The starting design was an 87-residue minibinder against a transcription elongation factor from Sphingomonadales, or possibly one domain of that protein.

Target sequence: MAGLAGINPEPATTAADVARGVCRLFAQQGLVAIPEVSLPNGRRTDLTAIDAKGRITIVEIKVSRADLHGDGKWPDYCDWCDRFYWALASGLDPAILETEGYRRETSGLIVADRYGAAVVREAASCNIAPARRKAELLRIGRLAMRRSMVAADPELAVGWNEG

Starting binder: MKKILKVELSDEEVKKLEKSKNVKEANLYLRQIALKAAVEAGLNPDSITLKFPDGSKLVPDDDSGEVVNLSISTYKNLKSFEVEVEE

The predicted pose of the binder on its target:
């Protein structure tokens, strides 16, 4: 071990680290966000954010080469948001996220560490149906309120079926 | 190996930075600008440190949240700064 540099490397950037940096960026932009929002299509976001005008942003986080190469199908989040971003840990090469397989034409790209983030490619606007946006904003708001209530009083989690 | 980038602020960035309500807000914005510059230069930074013309620095905070405290005068009319990137 002593003869090998880096055998015990710095802890790898985690999804929580990337989320922290992204949320700092979003706060600078006037967005609020919550993690891990389940969608009616059976998927779960890493982050879902809302701006002051009710526009919805979804973020999917990538923190390792395995994440980048193992994501052979990109779910169609554009039915559920106004903008979609990939968020990549800053130490990783973003080249694969610039490809058609990651929907380069519509998806945005954020690079982040635990201290902050930068938008490298802006997302195109998705065409979420206005009625769906309204329903999603209500659902997300109620989810956030439930989480806040349970954080203040865990006894309120009885009967809660959504994470 | 460290690399050093010179970052020039746009007029819009200068104005937004001058309107920061406090040092923490300015720090977040400056880190955003620095990280974008590193990525645009083709770097994949493990860490970055910002160095300002008045000799002060903004280093990565740790879990304690400690950073070098910069005065508002550091941000006033700031036109450029250096970014030290470790890959």
């Amino acid at each position: 071990m002593a003869g090998l540099a880096g055998i015990n490397p710095e802890p790898a950037t985690t999804a929580a680290d990337v989320a922290r940096g992204v949320c700092r960026l979003f706060a600078q932009q006037g967005l609020v966000a919550i993690p891990e929002v389940s969608l009616p299509n059976g998927r779960r976001t890493d982050l879902t954010a809302i701006d002051a005008k009710g526009r919805i942003t979804i973020v999917e986080i990538k923190v390792s080469r395995a994440d980048l190469h193992g994501d052979g199908k990109w779910p169609d989040y554009c039915d559920w948001c106004d903008r979609f971003y990939w968020a990549l840990a800053s130490g990783l090469d973003p080249a694969i996220l610039e490809t058609e397989g990651y929907r380069r034409e519509t998806s945005g790209l954020i690079v982040a560490d635990r201290y902050g983030a930068a938008v490298v490619r802006e997302a195109a606007s998705c065409n979420i149906a206005p009625a769906r946006r309204k329903a999603e904003l209500l659902r997300i708001g109620r989810l956030a309120m439930r989480r806040s209530m349970v954080a203040a009083d865990p006894e309120l989690a009885v009967g809660w079926n959504e994470g | 190996m460290k690399k050093i980038l010179k970052v020039e602020l746009s007029d819009e960035e200068v104005k937004k930075l001058e309107k920061s309500k406090n040092v923490k807000e300015a720090n977040l914005y400056l880190r955003q600008i620095a990280l974008k510059a590193a990525v645009e230069a083709g770097l994949n930074p493990d860490s970055i440190t910002l160095k300002f013309p008045d000799g002060s620095k903004l280093v990565p905070d740790d879990d304690s949240g400690e950073v070098v405290n910069l005065s508002i005068s550091t941000y006033k009319n700031l036109k450029s700064f250096e970014v030290e990137v470790e890959e």

The binder leaned on the target mainly through its second helix. Binder E25 made a backbone hydrogen bond to target Q28, while binder L28 and Q32 lay against the target helix bearing R24, L25 and Q28. Further along, the binder helix crossed the target's strands, with binder L35 on target A117 and A118, binder K36 on target A118, and binder V39 against target V111 and V120. Binder N44 and P45 met the target loop from S90 to L92, and binder R31 and P60 rested on target Y115.

Every structure and binding outcome described here was computed rather than measured. Each step mutated the parent, meaning the best design up to that point, and was compared with it.

## Step 1: E25F+P60Y

Binder E25, in helix 2, had a backbone hydrogen bond to target Q28, and binder P60, in strand 3, touched target Y115. Making both aromatic was predicted to weaken binding, so the parent stayed. F25 kept the bond and added packing against target Q28, while Y60 still met target Y115, which gained a hydrogen bond from binder D62. These added contacts did not explain the decline.

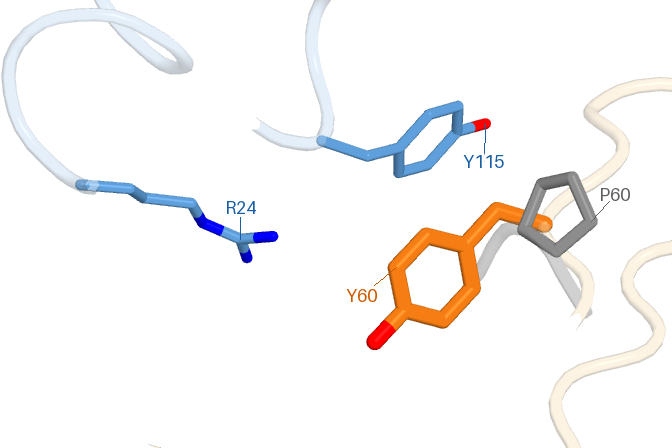
Binder P60Y near target R24 and Y115, with the old side chain gray, the new one orange and target residues blue. Only one of the repeated predictions is pictured each time, with dashes for its possible hydrogen bonds; only those that persist from model to model count as bonds in the text.

## Step 2: L35F+D61E

Binder L35, in helix 2, sat against target A117 and A118; binder D61, in strand 3, grazed target R20, R24 and Y115. Predicted affinity fell sharply, and the pair was dropped. F35 spread onto target V111, A112, D113 and G116, and E61 formed a salt bridge with target R24. However, binder R31, V39 and N44 lost contacts, and binder D46 came near the like charge of target D113. The larger ring may have shifted the binder, although this step could not separate the mutations.

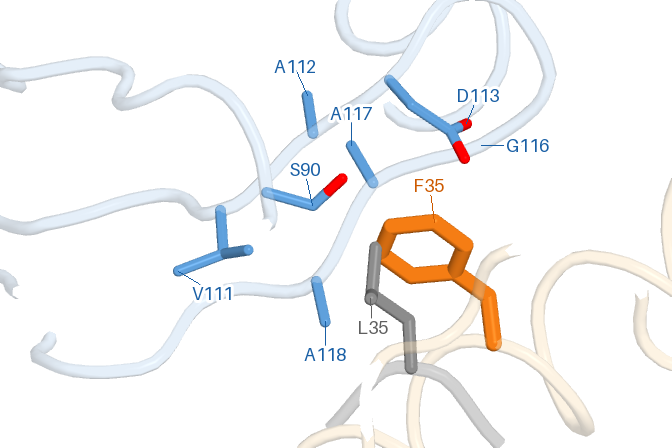
Binder L35F among target V111, A112, D113 and G116 to A118.

## Step 3: D61L

Leucine replaced binder D61, an acid lying just within reach of target R20, R24 and Y115. The variant was inferior by the score and was not kept. L61 found no stable partner, and binder K36 came away from target A118. The short aspartate may have suited this polar spot near the target arginines better than a hydrophobic side chain did.

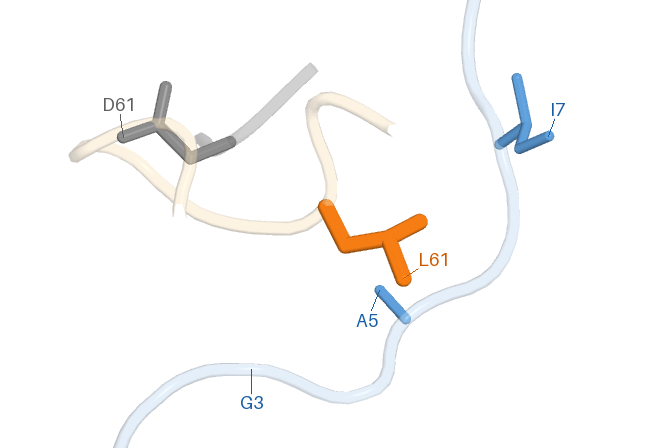
Binder D61L, with the old binder laid onto the new pose and target G3, A5 and I7 drawn.

## Step 4: E40L+E66V

Two binder glutamates without stable target contacts, E40 in helix 2 and E66 in strand 4, became hydrophobic. Predicted affinity rose, and this variant became the parent. L40 only brushed target V120, and V66 had no lasting contact, so direct packing explained little. Removing negative charge or placing a strand-favoring valine in strand 4 might have helped, but neither mutation was tested alone.

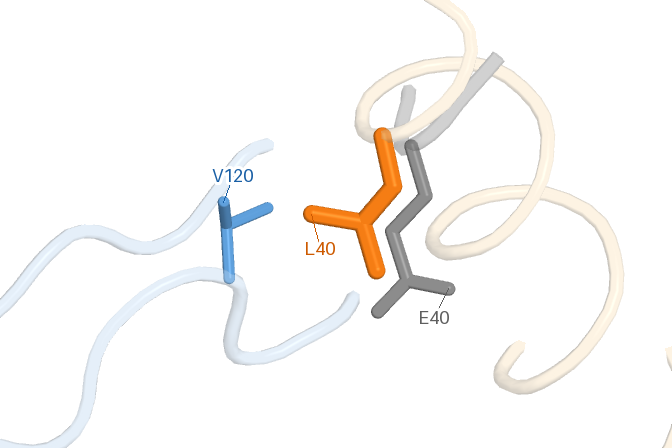
Binder E40L beside target V120.

## Step 5: E25R+K36L

Both mutations lay in binder helix 2, where E25 had its backbone bond to target Q28 and K36 lightly touched target A118 and V119. By the model, the result was less likely to bind, and the parent was retained. R25 preserved the backbone bond, and L36 settled against target V120. Nothing in those contacts accounted for the loss.

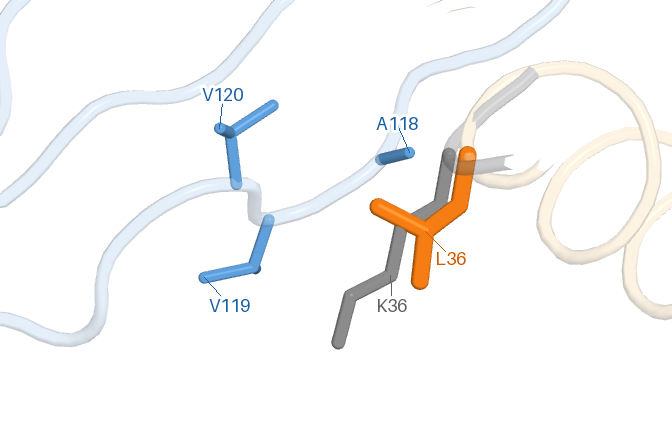
Binder K36L near target A118, V119 and V120.

## Step 6: K36D+P45R

This step reversed the charge of binder K36, at the edge of target A118 and V119, and replaced binder P45, whose backbone bonded to target S90 and G91. The pair was predicted to weaken binding greatly and was discarded. The binder could no longer be placed reliably on the target. Losing proline's rigidity may have disturbed the loop, but the charge reversal could also have been responsible.

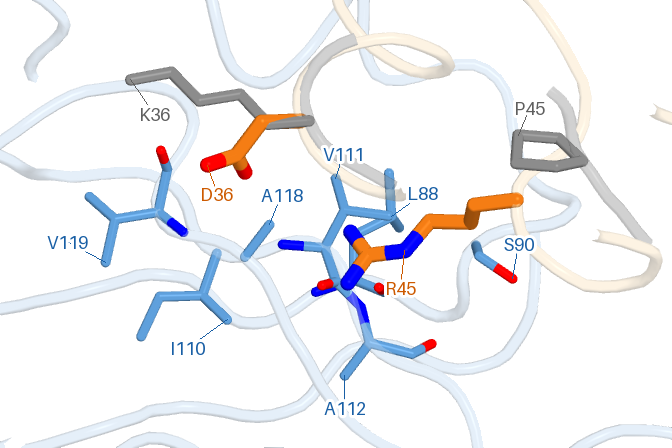
Binder K36D+P45R laid onto the parent's pose, near target L88, S90, V111, A118 and V119.

## Step 7: L58A

Binder L58, a strand 3 residue with no persistent target contact, was trimmed to alanine. Predicted affinity was essentially unchanged, and the parent stayed. A58 also remained clear of the target, suggesting that this side chain mattered little to the interface. A hydrogen bond appeared between binder D62 and target Y115 without evident benefit.

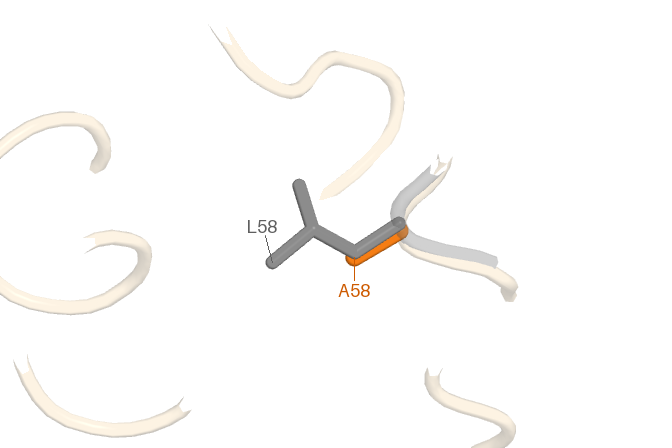
Binder L58A, with no target residue close enough to draw.

## Step 8: L35V+P45I

Beta-branched residues replaced binder L35, by then seated on target V111, A117 and A118, and binder P45, which held target S90 and G91. By the score, the variant was far inferior and was set aside. No dependable binding arrangement emerged. Valine may have been too short for the patch, or isoleucine may have reshaped the loop; the effects could not be separated.

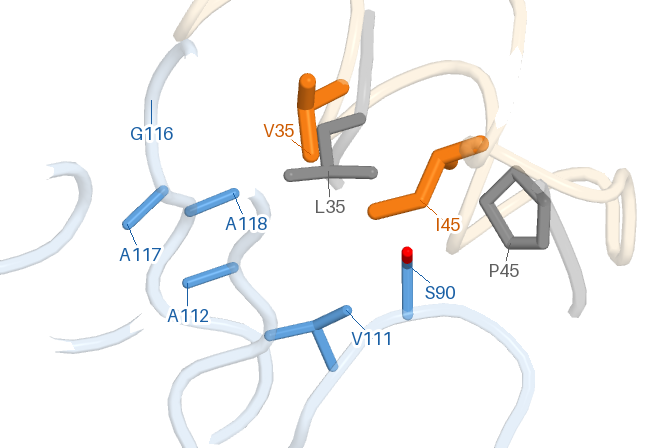
Binder L35V+P45I with target S90, V111, A112 and G116 to A118.

## Step 9: L35F

Phenylalanine alone now replaced binder L35 over target V111, A117 and A118. The model rated this design much less likely to bind, so leucine stayed. The binder's placement was too uncertain to assign contacts. This mutation was thus enough for a large predicted loss, probably because a broad, rigid ring fitted poorly between the binder helix and the target strands.

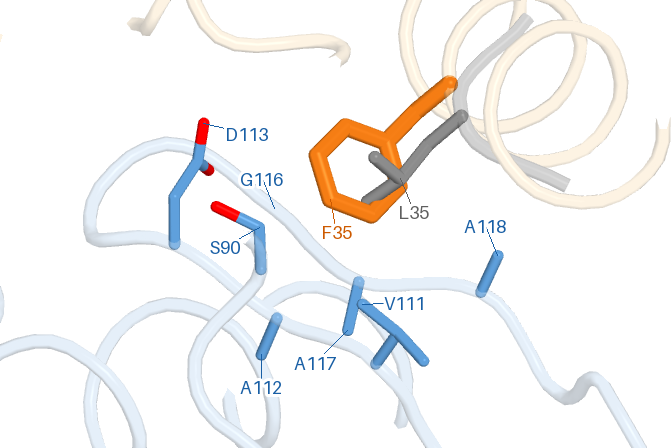
Binder L35F facing target V111, D113, A117 and A118.

## Step 10: Q32R+D61E

Binder Q32, in helix 2, touched target L25 and A118 and hydrogen-bonded to target Q28, while binder D61 skimmed target Y115. Predicted affinity fell with the two mutations, and neither was carried forward. R32 reproduced the glutamine's contacts, whereas E61 made none that lasted. That pointed tentatively toward the longer acid as the cause.

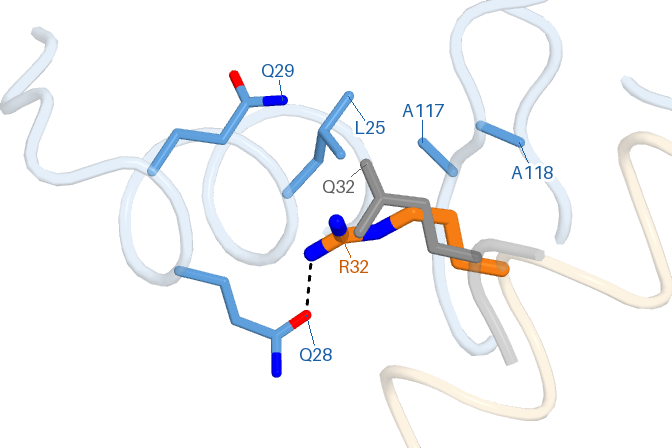
Binder Q32R, from the double mutant, near target L25, Q28, Q29 and A118.

## Step 11: Q32R

Binder Q32, between target L25, Q28 and A118, was changed to arginine by itself. The variant was about level with the parent by the score and did not replace it. R32 kept the packing against target L25 and A118 but lacked the bond to target Q28, suggesting that the bond was dispensable. By comparison, D61E probably caused the decline in step 10, at least alongside R32.

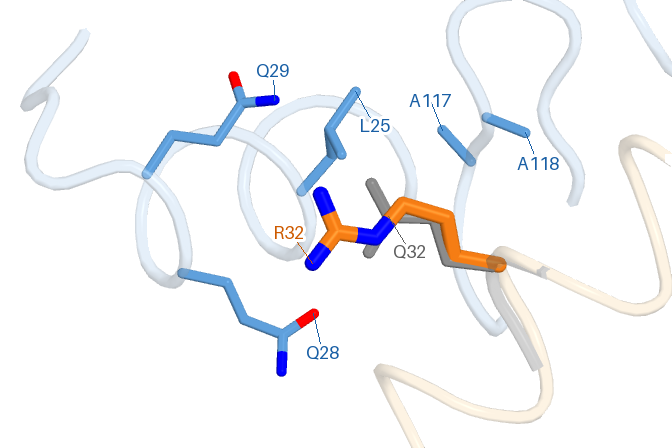
Binder Q32R alone, near target L25, Q28, Q29 and A118.

## Step 12: V23E+I72G

Neither binder V23, in helix 2, nor binder I72, in a loop, had a stable contact with the target. Replacing them was predicted to strengthen binding, and both mutations joined the parent. The new residues also stayed off the target, but binder G65 gained backbone hydrogen bonds to target R20 and R24, and binder D62 bonded to target Y115. The benefit was probably indirect, perhaps through repositioning of that binder segment, and could not be assigned to either mutation.

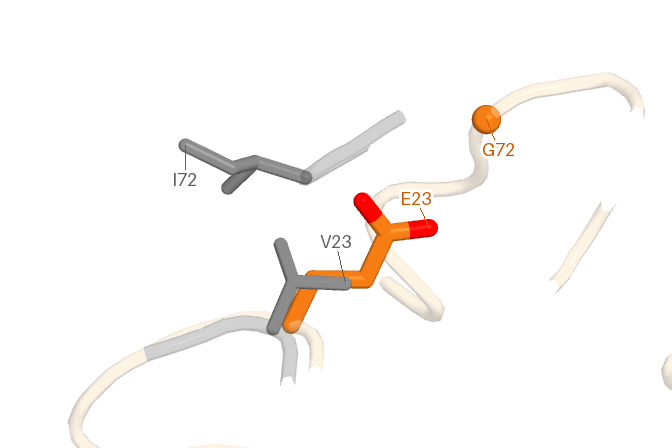
Binder V23E+I72G, with no target residue near enough to show.

## Step 13: P60F

Binder P60, resting on target Y115, became phenylalanine. This proved inferior by the score, and proline was retained. F60 still met the tyrosine, but binder G65 lost its bonds to target R20 and R24, and binder L28 left target Q28. Proline may have set the local backbone in a way that an aromatic residue could not, consistent with the P60Y variant in step 1.

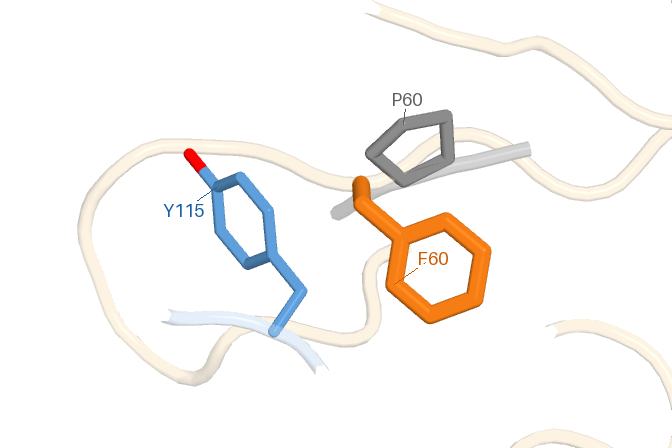
Binder P60F beside target Y115.

## Step 14: L35H

Histidine took the place of binder L35 against target V111, A117 and A118. Predicted affinity fell steeply, leaving the parent in place. The model found no trustworthy position for the binder. A flat, polar ring likely matched neither the shape nor the chemistry of this nonpolar patch.

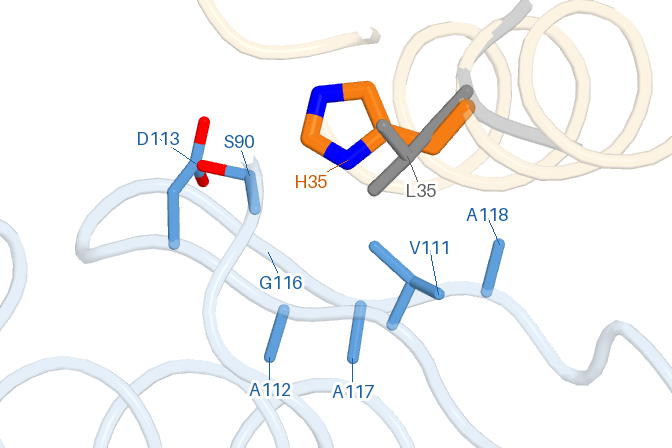
Binder L35H among target V111, D113, A117 and A118.

## Step 15: L35I

Binder L35, on the same target patch, was exchanged for its isomer isoleucine. The variant was far less likely to bind, by the model, and was rejected. I35 still touched target V111, A117 and A118 and added G116. Yet binder L28 lost target Q28, and binder D62 and G65 lost their bonds to target Y115 and R20, respectively. Branching nearer the backbone may have nudged the helix, implying that shape mattered as well as hydrophobicity.

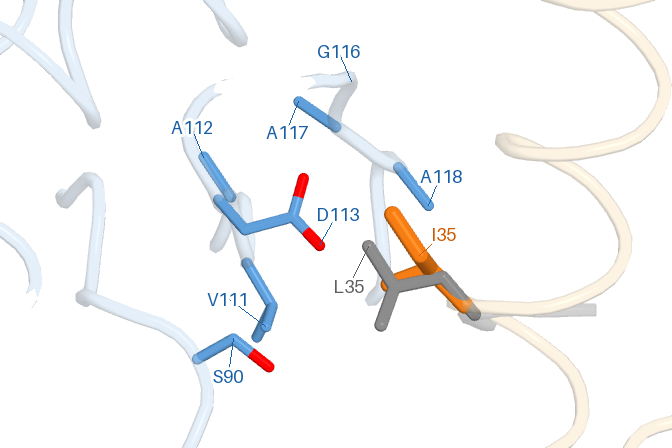
Binder L35I against target V111, G116, A117 and A118.

## Step 16: V66I

Binder V66, in strand 4 and in marginal contact with target R24 and Y115, was enlarged to isoleucine. The change was predicted to weaken binding, so valine remained. I66 held no stable contact, binder G65 lost its bond to target R20, and binder P45 no longer packed against target S90. The extra bulk may have disturbed the neighboring glycine and the binder's seating.

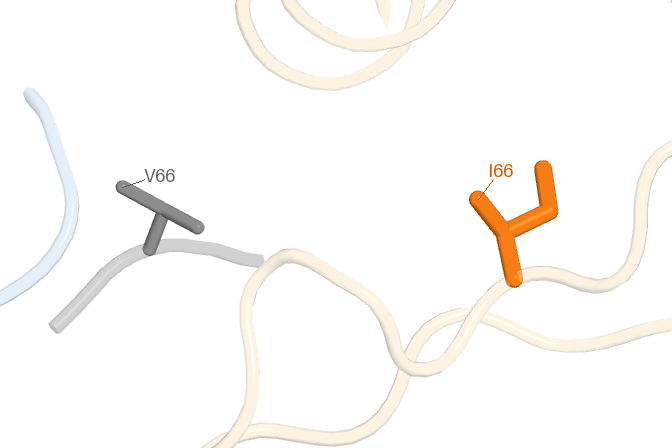
Binder V66I, with the old binder laid onto the new pose and no target residue close enough to draw.

## Step 17: N44L+P45L

Leucines replaced two binder loop residues: N44, which lay along target G91, L92 and D93, and P45, which bonded to target S90 and G91. Predicted affinity fell, and the parent was unchanged. L44 reached only target D93, while L45 packed against and hydrogen-bonded to target S90 but lost the bond to G91. The original pair probably followed the target loop more closely, though each mutation's share was unresolved.

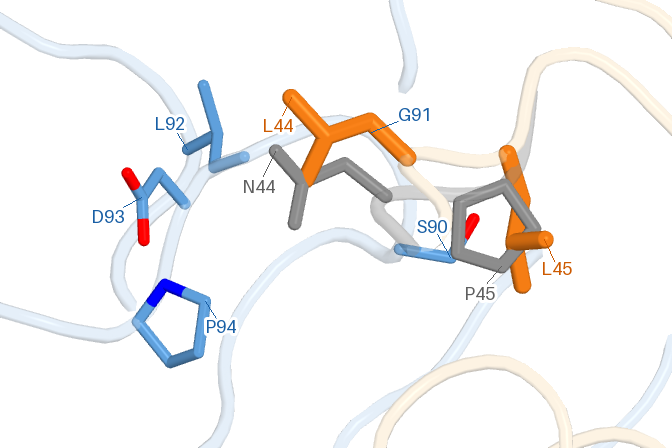
Binder N44L+P45L along target S90 to P94.

## Step 18: D62E

Binder D62, a loop residue with a salt bridge to target R114 and a hydrogen bond to target Y115, was lengthened to glutamate. The variant was superior by the score and became the parent. E62 kept neither interaction and only grazed target Y115, so its contacts did not explain the gain.

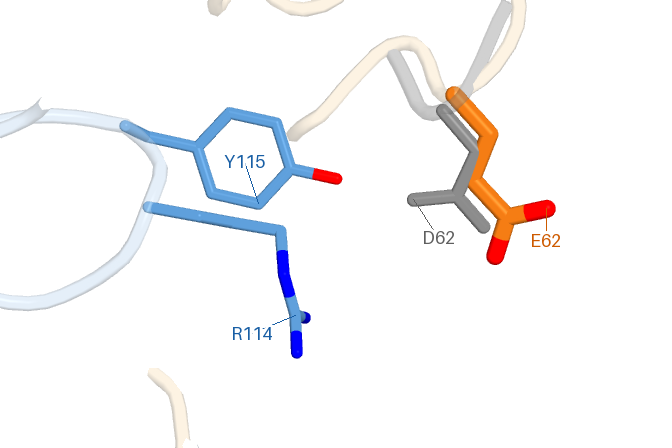
Binder D62E near target R114 and Y115.

## The resulting design

The best design carried V23E+E40L+D62E+E66V+I72G. It was far superior to the start by the score, and its interface was predicted with confidence.

Final binder: MKKILKVELSDEEVKKLEKSKNEKEANLYLRQIALKAAVLAGLNPDSITLKFPDGSKLVPDEDSGVVVNLSGSTYKNLKSFEVEVEE

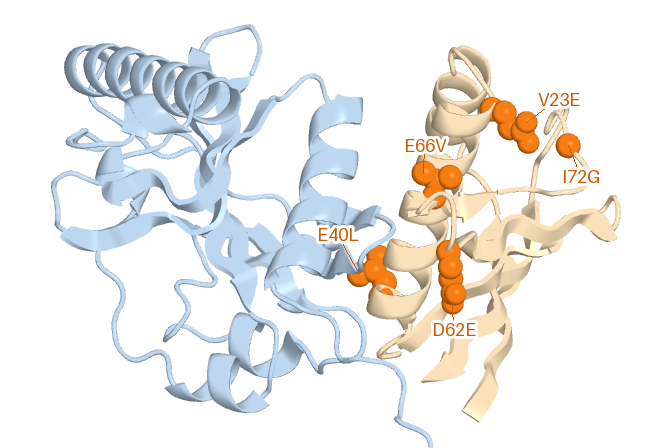
The final complex, with the target pale blue, the binder pale orange and side chains that differ from the start shown as orange spheres.

## What this target wants

The predictions favored a binder helix spanning the target's helix and its nonpolar strand surface. Binder position 35 needed leucine against target V111, A117 and A118, with binder V39 alongside on target V111 and V120. Binder L28 covered target R24 and Q28, and binder R31 finished in a salt bridge with target D113, although positions 28, 31 and 39 were never varied. Binder position 32 accepted glutamine or arginine, both long enough to lie against target L25.

Backbone hydrogen bonds flanked this core. On one side, the model preferred binder N44 and P45 along target S90 to D93. On the other, binder G65 bonded to target R20 and R24, while binder P60 and V67 packed against target Y115. Nearby, the favored binder residues were aspartate at 61, glutamate at 62 and valine at 66.

The predictions argued against rings or beta-branching at binder position 35, aromatics at 60, and probably any loss of P45, which was only changed in pairs. Extra contacts alone were a poor guide. The predicted gains came from mutations at or beyond the rim of the interface that left its central side chains in place.